Substitutions in a minibinder against flagellar FliJ

The target is the bacterial flagellar protein FliJ: MATDYKALIRIRQWDLDEQRRQLGQLNAAYTRIEQEIAKLQADYEREQAALAETDFIAAGTFGNYTEGMIKRRNSLQQALKSLDQQIAEKTEEVREAFQEVKKFELAQEELEAAEDARLQRLENIELDDIAVDAHSRRQKAGD

The starting binder is: MEISEYDREFLESVIEGMKENAEDPIFENGNERAARRQARQLAKRQFPDEDEEEAAEAIFELIEEIA

Computed backbone of the complex, before any changes:
């Protein structure tokens, strides 16, 4: 039987930190893909405006460009949907790891509180003995 | 909306993990849109029985506090 939970807390904290790291990586990937989609849309709008300034009808060429942009955007949106699910699953894993850490931390706090209470009771007994002894000396001296 | 101390500690742990392991687009230059998206996702998962907008605002304030 372990005398306390500190080693277990350290192991569980390490697991929690790893799950948090993985969640952070997924969130960062999500944000980068969001930014790529925004950039893609901005580039499309800029190219559309630029083609409106040319002296030739670029319907076929711009149509090919538009088809490519739509395919890329759809691919990125599917990646977002996949990441959304992965983030949800990892968040649950982080929550479970967090609960394990808190479970052992609470158990450790209870052990330490019980030991502190035991020591405080022993100290109070010692202080009561000192007070009784000091009182007895004063009565003898005052006589 | 009041967030329990247990839920606050969990959310702070998640947010600190995002800060530690992410490129700073969420926490850089007040990227409020990304922070609000994260707040809504967390609100939906952690407080499904609460008003989502109210919970998201409470979590967003926590993100801003840590950022």
């Amino acid at each position: 039987m372990a005398t306390d939970y500190k080693a277990l807390i350290r192991i569980r904290q390490w697991d929690l930190d790893e799950q948090r790291r993985q969640l952070g990586q997924l969130n960062a990937a999500y944000t980068r893909i969001e930014q790529e989609i925004a950039k893609l849309q901005a580039d499309y709008e800029r190219e559309q405006a630029a083609l409106a300034e040319t002296d030739f009808i670029a319907a076929g060429t711009f149509g090919n460009y538009t088809e490519g942009m739509i395919k890329r955007r759809n691919s990125l949106q599917q990646a977002l949907k996949s990441l959304d699910q992965q983030i949800a699953e990892k968040t649950e894993e982080v929550r479970e790891a967090f609960q394990e850490v808190k479970k052992f931390e609470l158990a450790q706090e209870e052990l330490e509180a019980a030991e502190d209470a035991r020591l405080q009771r022993l100290e109070n007994i010692e202080l009561d003995d000192i007070a009784v002894d000091a009182h007895s000396r004063r009565q003898k001296a005052g006589d | 909306m009041e967030i329990s101390e247990y839920d606050r500690e969990f959310l702070e742990s998640v947010i600190e993990g995002m800060k530690e392991n992410a490129e700073d687009p969420i926490f850089e230059n007040g990227n409020e849109r990304a922070a609000r998206r994260q707040a809504r996702q967390l609100a939906k998962r952690q407080f499904p029985d609460e008003d989502e907008e109210e919970a998201a605002e409470a979590i967003f304030e926590l993100i801003e506090e840590i950022a």

Every structure and effect on binding is a model's prediction, untested by experiment.

The first variant combines F10W, N31F and R45K and is predicted to be neutral. The binder's W10 keeps the phenylalanine's contacts with target R95 and F98 but loses V94. K45 gives up target A88 and T91, and F31 finds no lasting partner. The binder also shifts, which blurs the individual effects. The starting design remains the reference.

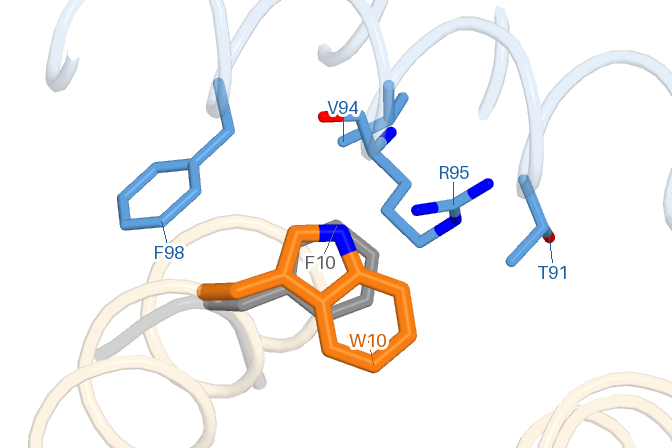
F10W near target T91, V94, R95 and F98, with the old side chain gray, the new one orange and target residues blue. Throughout, dashed lines are the polar contacts of just the one model drawn; the text goes by what most predictions agree on, which may be fewer bonds.

With N21A and Q41R, predicted affinity rises. In the binder's first helix, N21 only grazed target R21, G24 and Q25, whereas A21 rests against them, perhaps because a methyl group fits the shallow surface around a glycine. In the second helix, R41 trades a hydrogen bond to target D84 for contact with Y30. Either substitution could be responsible, and both enter the reference.

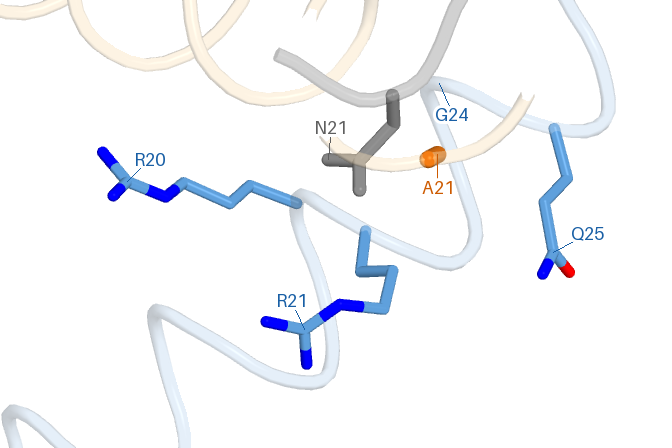
N21A beside target R20, R21, G24 and Q25.

V14L is expected to hurt. The binder's valine lies against target L23, while leucine reaches V94 instead, and binder A21 loses touch with target Q25. Both side chains are hydrophobic, so shape is the likely difference: leucine branches farther from the backbone.

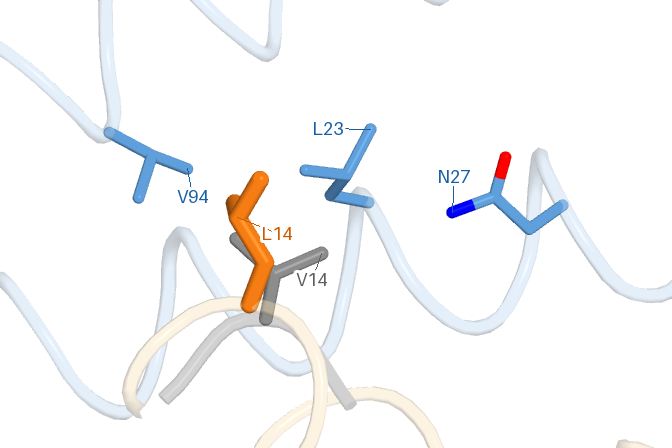
V14L with target L23, N27 and V94.

Predicted affinity falls sharply with M18A, E23V and Q46N, and the model cannot place the binder reliably. In the reference, binder M18 leans on target N27, E23 brushes R32, and Q46 hydrogen-bonds to R95. All three side chains become shorter, and this variant cannot show which matters.

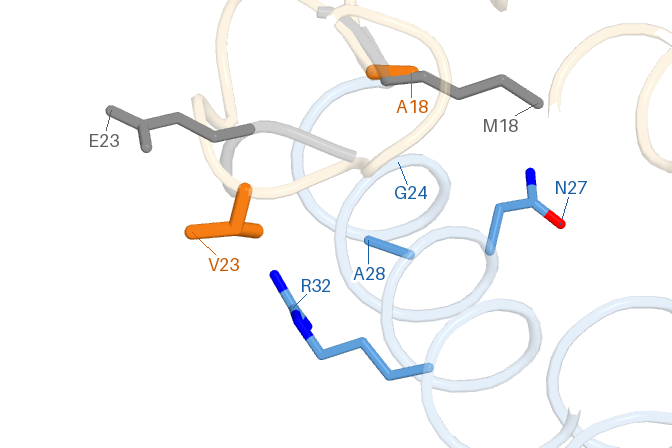
E23V and M18A near target G24, N27, A28 and R32.

The combination S13V, I26G and E28P is predicted to be beneficial. The binder's S13 hydrogen-bonded to target R20; V13 instead nestles against L16, R20 and F98, a patch where the arginine's carbon chain can add to the nonpolar surface. Binder G26 and P28 make no lasting target contact, though they could reshape their loop. All three substitutions are carried forward.

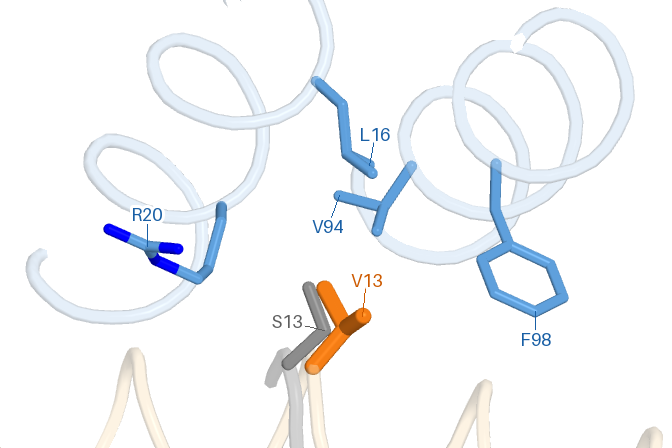
S13V among target L16, R20, V94 and F98.

Together, E9Y, F10D and G17E are expected to hurt badly, leaving no dependable model of the complex. They remove the salt bridge from binder E9 to target K102 and put a charge where F10 covered target T91, V94, R95 and F98. They also add bulk at binder G17, close to target R20 and G24. Any of these could be costly.

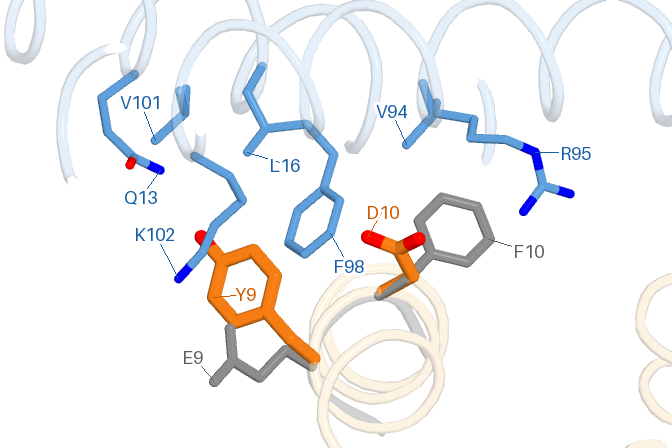
F10D and E9Y, overlaid on the earlier design's pose, near target V94, R95, F98 and K102.

A21R alone is predicted to be strongly deleterious. Arginine extends the binder's contact from target G24 to Q25 and A28, but elsewhere binder F10, Q38 and R45 lose target T91, T31 and I87, respectively. A long side chain here probably keeps the binder from seating as before.

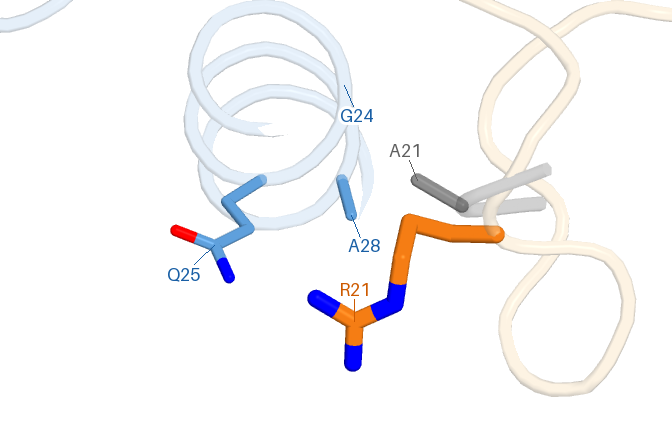
A21R against target G24, Q25 and A28.

For E9R, F10S and G17S, predicted affinity falls steeply, and the binding position is again uncertain. The binder's R9 would bring a positive charge near target K102, and S10 is too small to cover the patch around target F98 as phenylalanine did. The cost of filling in binder G17 cannot be separated from these effects.

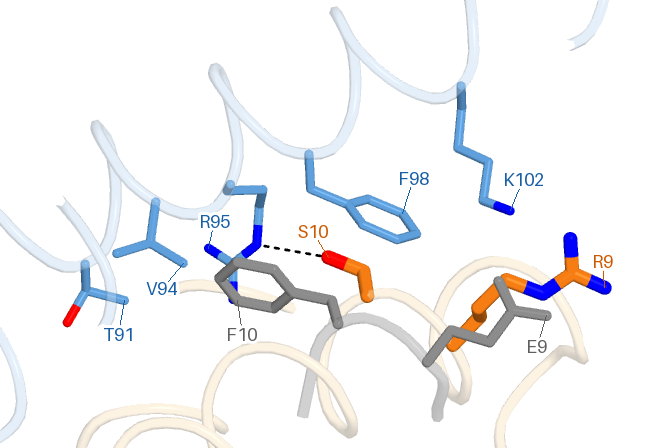
F10S and E9R near target T91, V94, R95, F98 and K102.

A large fall in predicted affinity follows V13S, R41Q and R45A. The binder's S13 has a backbone hydrogen bond to target R20 but lacks valine's contacts with L16 and F98. Q41 leaves target N27 and Y30 for I87, and A45 cannot form the arginine's salt bridge to D84. The binder shifts, plausibly because both helices lose support.

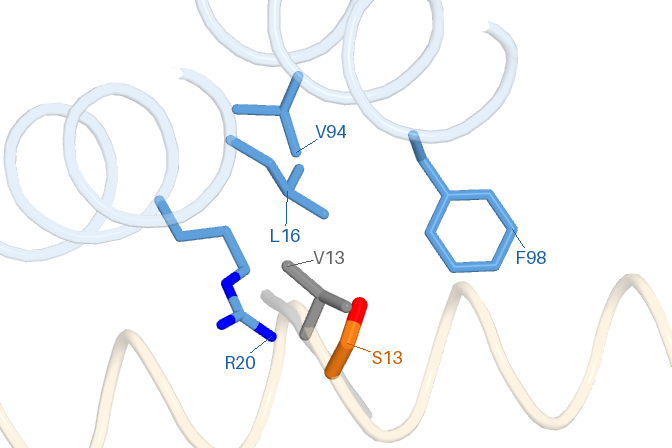
V13S with target L16, R20, V94 and F98.

The pair A21Q and R41T is predicted to be deleterious. Binder Q21 adds contact with target Q25, but T41 loses the hydrogen bond to N27 and the contact with Y30. Binder R45 also loses its salt bridge to target D84. Extra bulk at position 21 and shorter reach at 41 may both contribute.

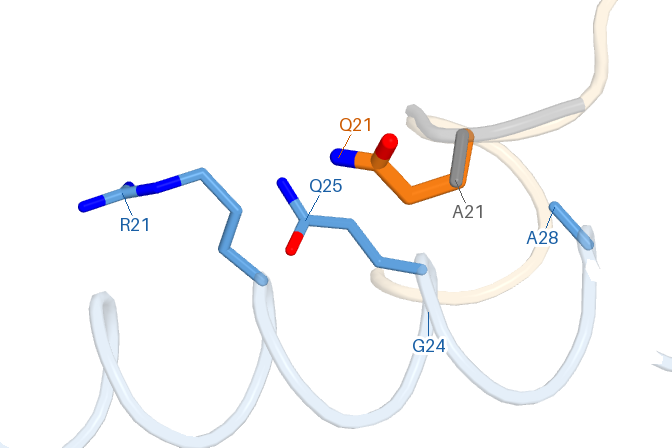
A21Q beside target R21, G24, Q25 and A28.

D24F is predicted to be neutral. Neither side chain holds on to the target from this position in the binder's loop, so the aromatic ring apparently has nothing to cover. The reference keeps D24.

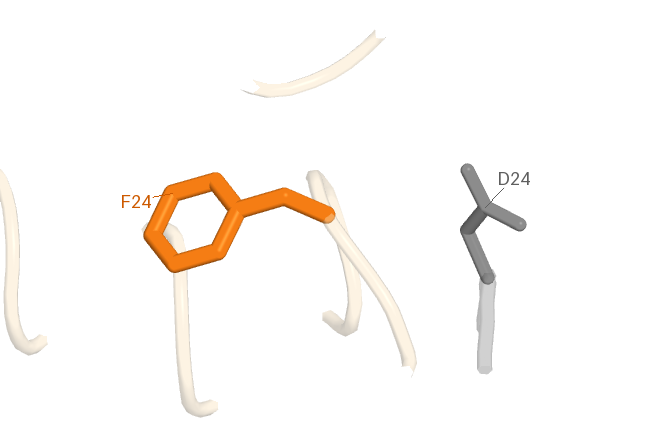
D24F, with the old binder overlaid on the new pose and no target residue near enough to draw.

Predicted affinity falls with Y6A, A21G and E23D. The binder's A6 loses tyrosine's contact with target F98 and its hydrogen bond to Q99. G21, lacking a methyl group, only skims target G24 and Q25, and the shorter D23 fails to keep the salt bridge to R32. The loss may be spread across all three.

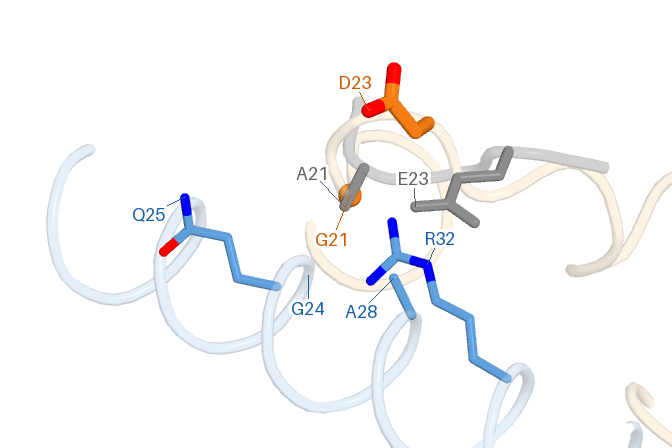
A21G and E23D near target G24, Q25, A28 and R32.

On its own, E23V is expected to help. The binder's loop gives up the salt bridge to target R32 and sets valine against N27 and A28. Binder D24 and R41 gain hydrogen bonds to target Q35 and T31, and E16 meets R20. A snug contact may be worth more here than an exposed ion pair, which competes with water. This variant becomes the reference.

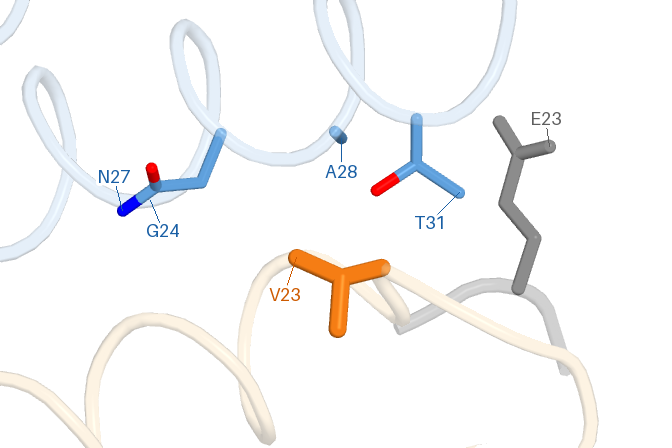
E23V, with the old binder overlaid on the new pose, near target G24, N27, A28 and T31.

R33A with Q38V leaves predicted affinity essentially unchanged, and neither is kept. Binder position 33 has no lasting target contact either way. V38 loses the hydrogen bond to target T31, but the backbone of binder V23 forms one to that residue, which may compensate.

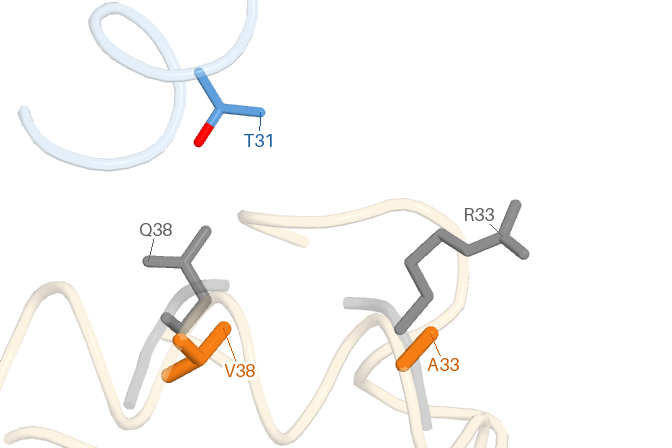
Q38V and R33A, with target T31.

V14I with R33A is also predicted to be neutral, so the reference stands. The binder's I14 stays against target L23, and A33 remains out of contact. Isoleucine, like valine and unlike leucine, branches at its first side-chain carbon, which may be what suits this site.

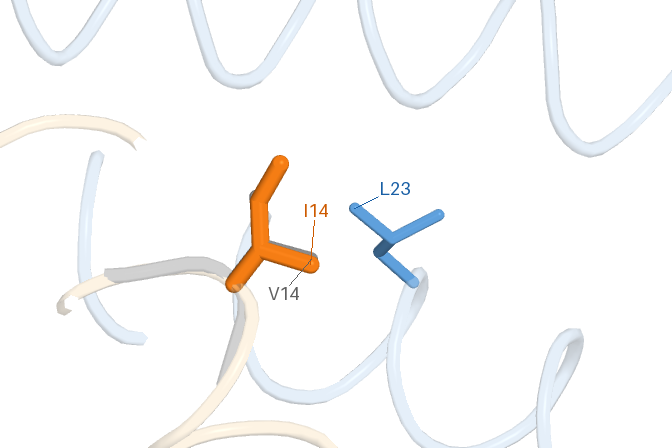
V14I beside target L23.

M18A by itself is expected to hurt greatly. Alanine still touches target N27, but the binder shifts, and its Y6, F10 and E16 lose contacts with target Q99, T91 and R20, respectively. The local contact does not explain so large an effect; methionine may brace the binder's fold or orientation. This makes M18A, rather than E23V, the likelier cause of their earlier poor result with Q46N.

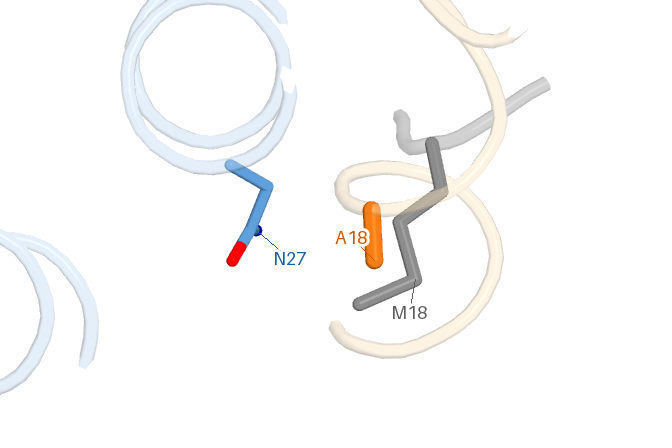
M18A next to target N27.

The best design carries S13V, N21A, E23V, I26G, E28P and Q41R. Its modelled interface is confident, and its predicted affinity is far above that of the start: MEISEYDREFLEVVIEGMKEAAVDPGFPNGNERAARRQARRLAKRQFPDEDEEEAAEAIFELIEEIA

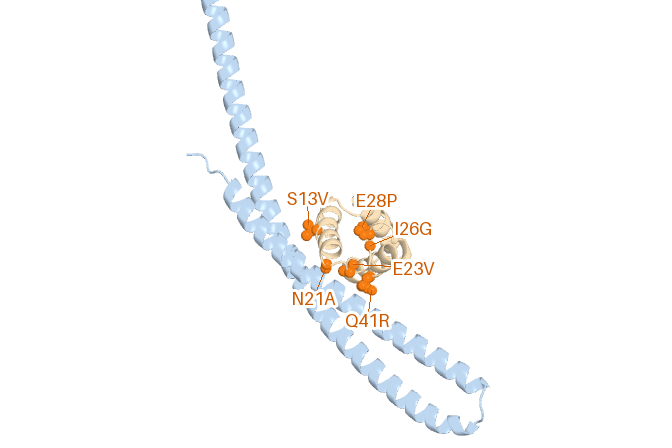
The final complex, with the target pale blue, the binder pale orange and the side chains that differ from the start as orange spheres.

Against FliJ, the predictions favor nonpolar cover from the binder's first helix: aromatic residues at 6 and 10 around target F98, valine at 13 against L16, R20 and F98, and valine or isoleucine at 14 against L23. They also favor methionine at binder position 18, alanine at 21 facing target G24, and valine at 23 against N27 and A28. Longer polar side chains complete the modelled interface. Binder E9 and E20 pair with target K102 and R20, R41 reaches Y30, T31 and E34, and R45 reaches N27, D84 and I87.

The clearest things to avoid in the binder, each predicted to hurt on its own, are leucine at 14, alanine at 18 and arginine at 21. Small or charged residues at 10, loss of the acid at 9 and short side chains at 41 also look unfavorable, though that evidence comes only from combined substitutions.